Researcher: The target is a DUF4160 domain-containing protein from the Bacteroidota/Chlorobiota group, possibly just one domain of it, and the binder is an 85-residue minibinder.

Target sequence: MPKLLIIGKFVFTIFSADIEEKRRHVHIISKKGRKYIVAKIWLEPNIEVEKTGNFSKEEINTILKLIEENSVIINEQLDLFYKGEKVKSIKLK

Starting design: HLGLSKEQLKVLHSILYKLMFEGSKEAEEKQEEIFDAAGISEEQLDAFFDFFVKPDALWEALDKSKGQDFETAQENFARAVLAQQ

Here is the predicted structure of the unmutated complex.
């Protein structure tokens, strides 16, 4: 399960079992108080929230903006993942 | 390092597995209660989360859990975390 990108409190990752899922997506993991929280967001054909998890509406909007702003990096990391190459996490901020 | 027992690590595995692979509404709603019952402090949850951003061994153990016998997956996860300490 490679970590693709880390921005502040948000960890963007993908599960290795998802290698057979051809539709690009990311999972976002964070901690909020005494809870771990996980969202799932599709990247194709358009950015679409599959599961918000316990992220607030404002946090989901922030995540969507971060995906849009970092689309090139995220897709390059996913390219490595689908090629079976090792993905090193990229930490921003 | 983390100060988490093997039993506490199995609890963490169960919650993370249910959140990440099952989308469990129960885990989303009950995890605070479950962590309290297991004696897992907020400070330990913070330290454990920061540990997730370090080397991939823990993430690989959790990732391999999908499709395994659940008790075996919990044991392997706990062993992987303890080996990292």
């Amino acid at each position: 399960m490679p970590k693709l990108l880390i921005i502040g409190k948000f960890v963007f990752t993908i599960f290795s079992a998802d290698i057979e899922e051809k539709r690009r997506h990311v999972h976002i993991i964070s901690k909020k108080g005494r809870k771990y929280i996980v969202a799932k967001i599709w990247l194709e054909p358009n950015i679409e929230v599959e599961k918000t998890g316990n992220f607030s509406k404002e946090e989901i909007n922030t995540i969507l903006k971060l995906i849009e702003e970092n689309s090139v990096i995220i897709n390059e990391q996913l390219d490595l993942f689908y090629k079976g190459e090792k993905v090193k996490s990229i930490k921003l901020k | 390092h983390l100060g988490l027992s093997k039993e506490q690590l199995k609890v963490l595995h169960s919650i993370l597995y249910k959140l990440m692979f099952e989308g469990s509404k129960e885990a989303e709603e009950k995890q605070e209660e479950i962590f309290d019952a297991a004696g897992i402090s907020e400070e330990q949850l913070d330290a454990f989360f920061d540990f997730f951003v370090k080397p991939d061994a823990l993430w690989e153990a959790l990732d391999k859990s999908k499709g395994q016998d659940f008790e075996t997956a919990q044991e392997n996860f706990a062993r992987a975390v303890l080996a990292q300490q």

How does the design sit on the target?

Modeller: The structures and binding outcomes here are all in silico predictions from a model, not measurements. Four binder helices meet the target's strands and loops. Leu12, Leu16 and Leu19 of helix 1, Gln31 and Phe35 of helix 2, and Leu45 and Phe49 of helix 3 gather around target Tyr36. Binder Met20 and Phe21 rest on target Phe15, while helix 4 lies by the target's N-terminus, Ser16 and Ala17. Binder Asp36, Asp46 and Asp56 form salt bridges with target Arg34, Lys31 and Lys3, respectively.

Researcher: What does Q44H do to this design?

Modeller: Q44H is predicted to be neutral. Neither glutamine nor histidine at this helix 3 position keeps steady contact with the target. Elsewhere, binder Val53 meets target Val11 and binder Trp59 hydrogen-bonds to target Thr13, without a net benefit. The starting design remains the current lead.

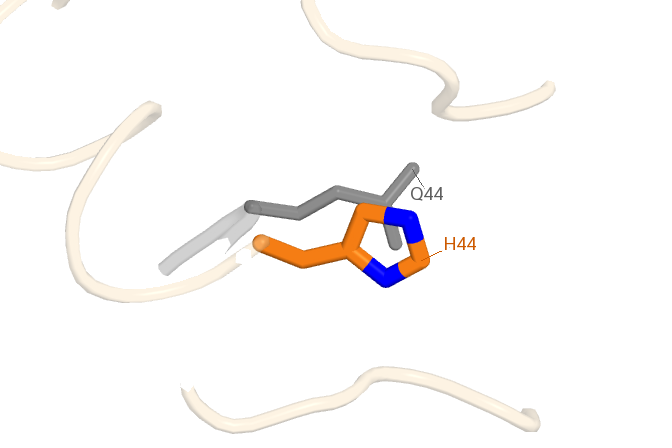
Q44H has no target residue near enough to draw; close-ups show the old side chain in gray, the new one in orange and target residues in blue. The close-ups each come from a single predicted structure, whose polar contacts are dashed; the text goes by what most predictions agree on, which may be fewer bonds.

Researcher: And E42P, in the same helix?

Modeller: The calculation is indifferent to E42P, so it is not kept. Proline lies against target Arg34 as the glutamate does, and binder Leu62 picks up target Met1. Proline often disrupts helices, but this position is near the start of helix 3, where its ring is probably easier to accommodate.

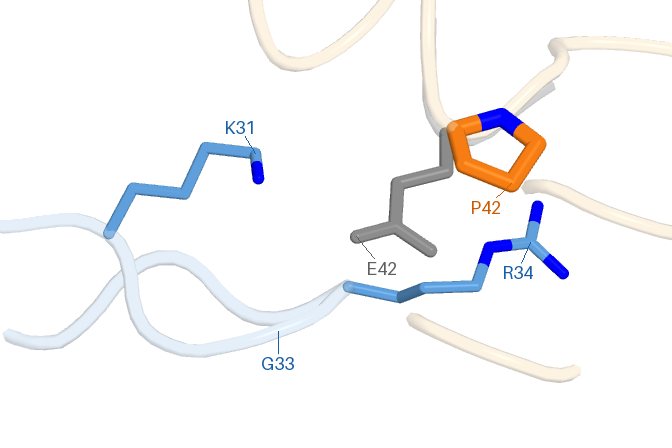
E42P is shown with target Lys31, Gly33 and Arg34.

Researcher: How does D63N fare in helix 4?

Modeller: D63N is computed to be neutral and is set aside. The aspartate touches target Met1 and Ser16, hydrogen-bonding to both backbones and to the serine side chain. Asparagine, similar in shape but uncharged, keeps the Met1 contacts and gives up those with Ser16. In this design, then, neither the charge nor the Ser16 bonds appear essential.

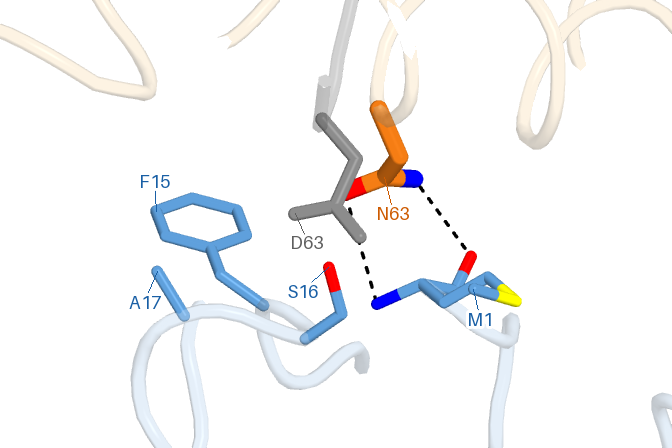
D63N is shown with target Met1, Phe15, Ser16 and Ala17.

Researcher: What about D56Q?

Modeller: D56Q is neither favored nor disfavored by the calculation, and the current lead stands. The helix 4 aspartate forms a salt bridge with target Lys3, whereas glutamine only grazes target Met1, Pro2 and Lys3. Water competes strongly for charged groups at a protein surface, which may be why this pair can go at no evident cost.

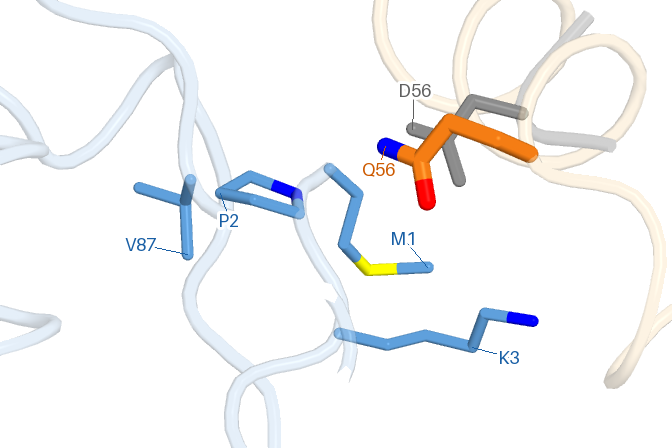
D56Q is shown with target Met1, Pro2, Lys3 and Val87.

Researcher: What happens with E22D in helix 1?

Modeller: The prediction for E22D is neutral, and it is not adopted. The change shortens the side chain and preserves its charge. Neither acid engages the target consistently, so there is little at the interface for it to alter.

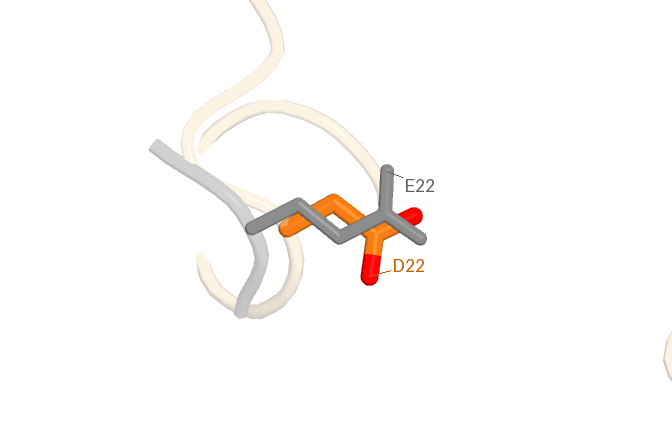
E22D is shown with no target residue close enough to draw.

Researcher: And the same substitution in helix 3, E42D?

Modeller: E42D makes no appreciable difference to predicted binding, so Glu42 stays. Aspartate keeps the contact with target Arg34 and adds a salt bridge to it, while binder Asp46 stops packing against target Lys31. The two effects may offset each other, or both may be minor. An added salt bridge does not guarantee a better design.

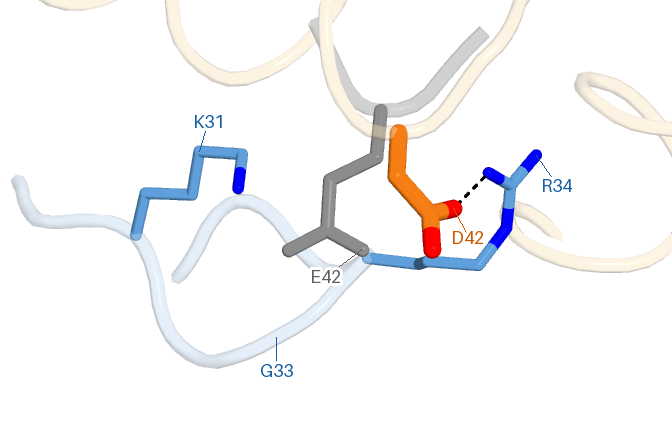
E42D is shown with target Lys31, Gly33 and Arg34.

Researcher: The next step is L45Y. How does it come out?

Modeller: L45Y is disfavored by the calculation and is dropped. This helix 3 leucine fits against target Lys31, Arg34 and Tyr36, and its backbone hydrogen-bonds to Tyr36. Tyrosine retains only the Arg34 contact, and a new touch between binder Val53 and target Val11 does not compensate. The larger, rigid ring probably cannot occupy the leucine's space without disturbing the fit around target Tyr36.

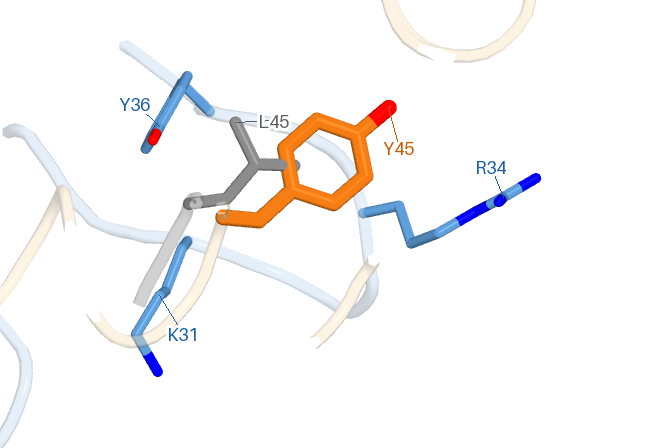
L45Y is shown with target Lys31, Arg34 and Tyr36.

Researcher: What does L16K do?

Modeller: L16K is predicted to be deleterious, so the leucine stays. Both side chains reach from helix 1 to target Tyr36, and binder Leu62 even gains a contact with target Met1, so the contacts alone do not explain the result. A plausible reason is that lysine brings a charge into a largely nonpolar cluster, next to a target surface already rich in positive residues.

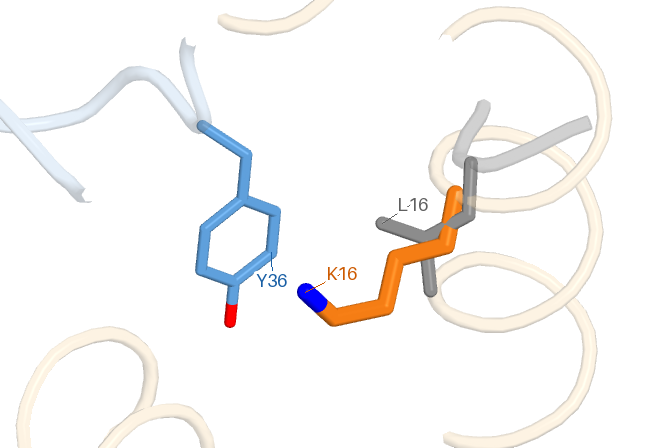
L16K is shown with target Tyr36.

Researcher: And M20L, one turn along that helix?

Modeller: M20L is computed to be favorable and becomes the current lead. Methionine lies on target Met1, Phe15 and Ile29. Leucine keeps Phe15 and Ile29 but exchanges Met1 for Val38. Binder Trp59 and Asp63 also stop packing on target Met1, while binder Asp56 starts to. Branched and less flexible than methionine, leucine may sit more snugly on the hydrophobic patch formed by those three target side chains.

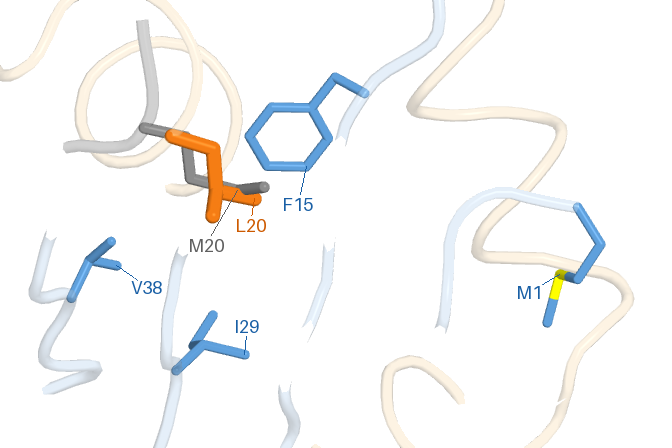
M20L is shown with target Met1, Phe15, Ile29 and Val38.

Researcher: With Leu20 in place, what does P55S do?

Modeller: The calculation favors P55S, and it joins M20L in the current lead. In this loop before helix 4, proline and serine alike only brush target Lys3, so the differences lie elsewhere. Binder Leu20 and Phe21 gain target Met1, and binder Glu32 forms a salt bridge with target Lys35. In exchange, binder Gln31 no longer packs on target Tyr36, binder Asp56 leaves target Met1, and the backbone of binder Lys54 loses its hydrogen bond to target Lys3. A freer loop may let the helices settle differently, though these mixed contacts do not establish the cause.

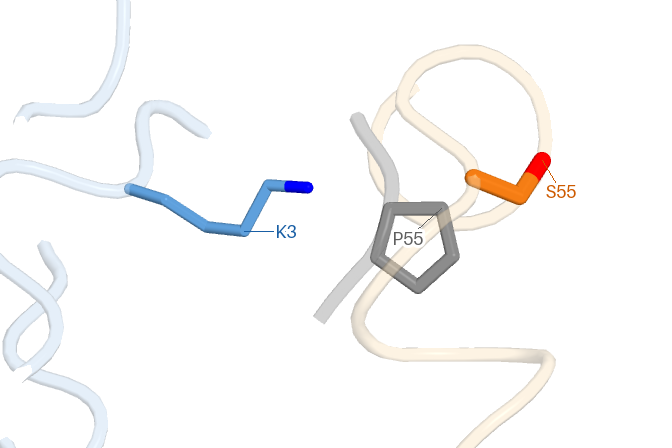
P55S is shown with target Lys3.

Researcher: How does D63Y fare in that design?

Modeller: D63Y is computed to be unfavorable and is not kept. Tyrosine rests against target Ser16 but makes none of the aspartate's hydrogen bonds to target Met1 and Ser16. Binder Leu20 and Phe21 lose target Met1, and the backbone of binder Gly23 loses a hydrogen bond to target Lys51, although binder Gln31 regains its packing on target Tyr36. The ring may be too bulky for a spot where a compact polar group reaches the target's backbone.

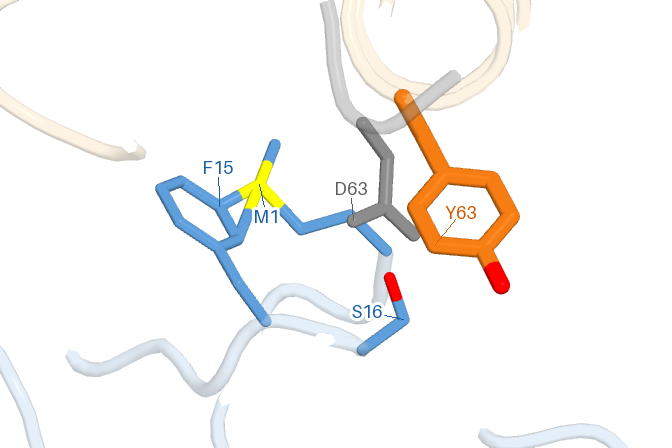
D63Y is shown with target Met1, Phe15 and Ser16.

Researcher: And D63S?

Modeller: D63S is predicted to be deleterious, leaving Asp63 in place. Of the aspartate's contacts, serine keeps only the hydrogen bond to the backbone of target Met1. Binder Leu20 loses target Val38, binder Phe21 loses target Phe15, and the bond from binder Gly23 to target Lys51 goes, while binder Gln31 again packs on target Tyr36. Losing target Ser16 is unlikely to be the whole reason, since asparagine loses it too and is neutral, albeit in the starting design. Together, the variants suggest that this position suits a polar side chain about the size of aspartate.

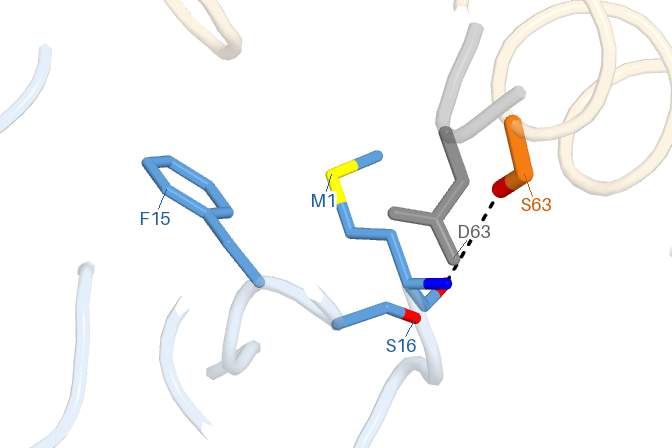
D63S is shown with target Met1, Phe15 and Ser16.

Researcher: What about E32T in helix 2?

Modeller: E32T comes out neutral in the calculation, and the current lead is unchanged. Glutamate lies along target Arg34 and Lys35 and makes a salt bridge with the latter. The shorter, uncharged threonine touches only Arg34. That bridge therefore seems dispensable, and is unlikely to account for the predicted benefit of P55S.

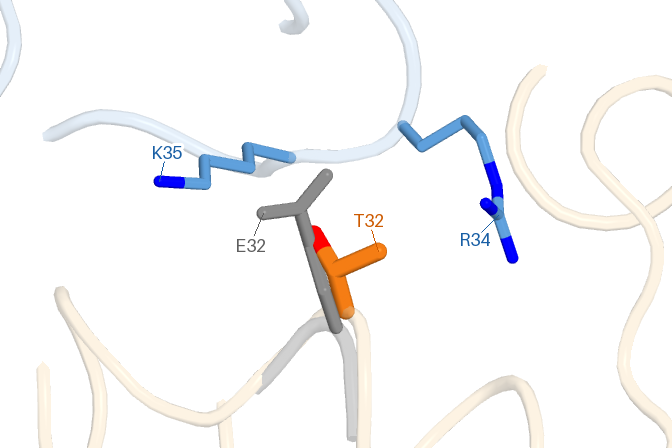
E32T is shown with target Arg34 and Lys35.

Researcher: How does F48M turn out?

Modeller: F48M is disfavored by the calculation, so it is left behind. Either side chain at this helix 3 position makes only marginal contact with target Tyr36. Yet binder Leu20 and Phe21 lose target Met1, binder Val53 shifts from target Val11 to Ile6, and the backbone of binder Phe52 gains a hydrogen bond to target Lys3. The phenylalanine may brace the binder's own helices, helping to position the residues that do meet the target.

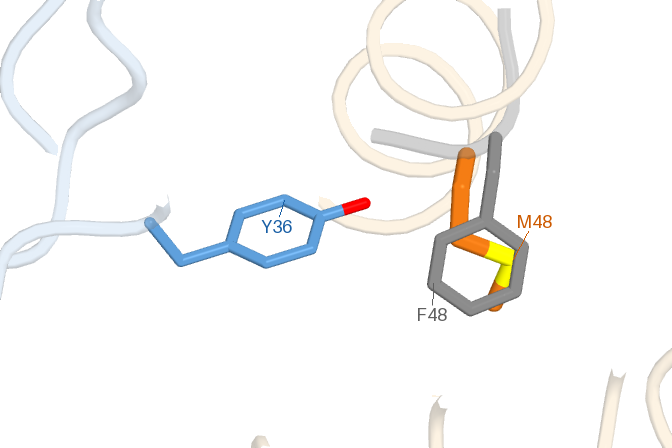
F48M is shown with target Tyr36.

Researcher: What does K66P do in helix 4?

Modeller: K66P is predicted to be beneficial and is carried forward with M20L and P55S. Proline contacts target Ala17 just as lysine does, but its surroundings rearrange. Binder Trp59 gains target Pro2 and Phe15, and binder Asp56 returns to target Met1. Meanwhile, binder Leu20 and Phe21 release target Met1, and binder Asp63 loses its hydrogen bond to that residue's backbone. Proline may reshape this part of the helix so that the tryptophan seats better, and removing a positive charge could also help.

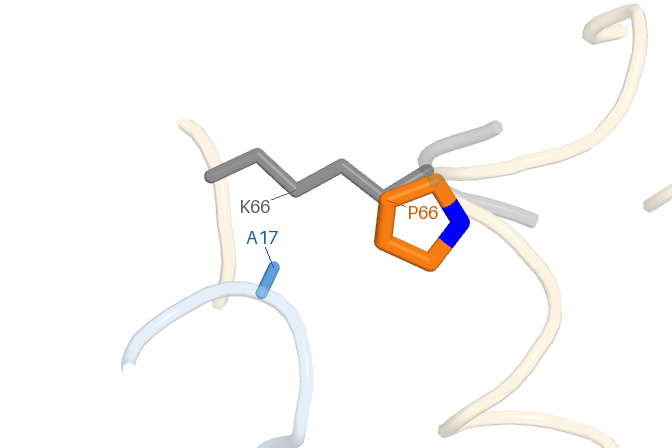
K66P is shown with target Ala17.

Researcher: And F21Y, in helix 1?

Modeller: The calculation disfavors F21Y, and phenylalanine is retained. Both rings lie on target Phe15. With tyrosine, however, binder Trp59 loses target Pro2 and Phe15, and binder Asp56 loses target Met1, which instead meets binder Leu62 and Asp63, the latter with a hydrogen bond. The added hydroxyl may crowd this nonpolar area or be costly to bury, undoing the tryptophan packing that appears with K66P.

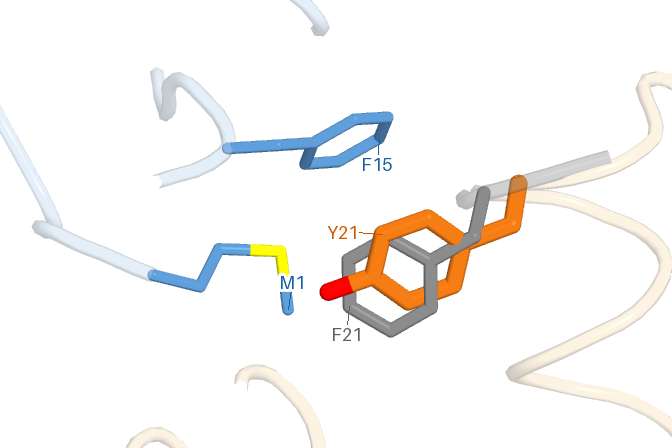
F21Y is shown with target Met1 and Phe15.

Researcher: Which design is best overall?

Modeller: It is M20L+P55S+K66P, which the calculation favors over the start by a large margin, with a confidently modelled interface.

Final design: HLGLSKEQLKVLHSILYKLLFEGSKEAEEKQEEIFDAAGISEEQLDAFFDFFVKSDALWEALDKSPGQDFETAQENFARAVLAQQ

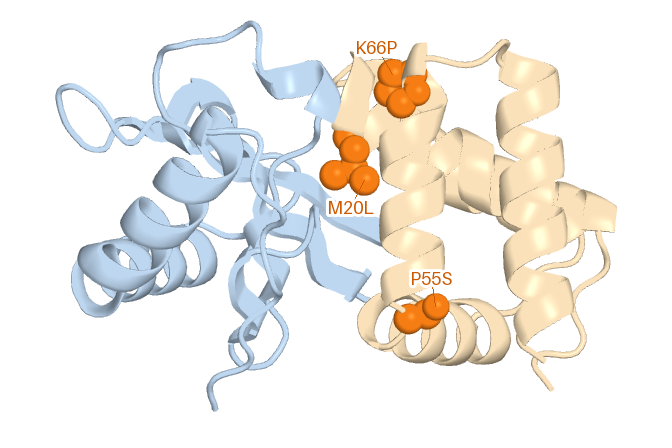
The whole final complex is shown with the target in pale blue, the binder in pale orange and the side chains changed by M20L+P55S+K66P as orange spheres.

Researcher: So what does this target want from a binder?

Modeller: The predictions favor nonpolar cover for two target patches. Around target Tyr36, that means leucine at binder positions 16 and 45, alongside Leu12, Leu19, Phe35 and Phe49, whose roles are inferred from contacts alone. Over target Phe15, Ile29 and Val38, it means leucine at binder position 20, with Phe21 and Trp59 also on the target's Phe15. Near target Ser16, binder position 63 suits aspartate, with asparagine tolerated in the starting design.

Binder Ser55, Pro66 and Phe48 are favored too, probably for how they arrange the helices. Acidic binder residues complement the target's lysines and Arg34, but removing a salt bridge at position 32 or 56, or adding one at 42, is computed to be neutral. The predictions argue against lysine at binder position 16, tyrosine at 21 or 45, methionine at 48, and either tyrosine or serine at 63.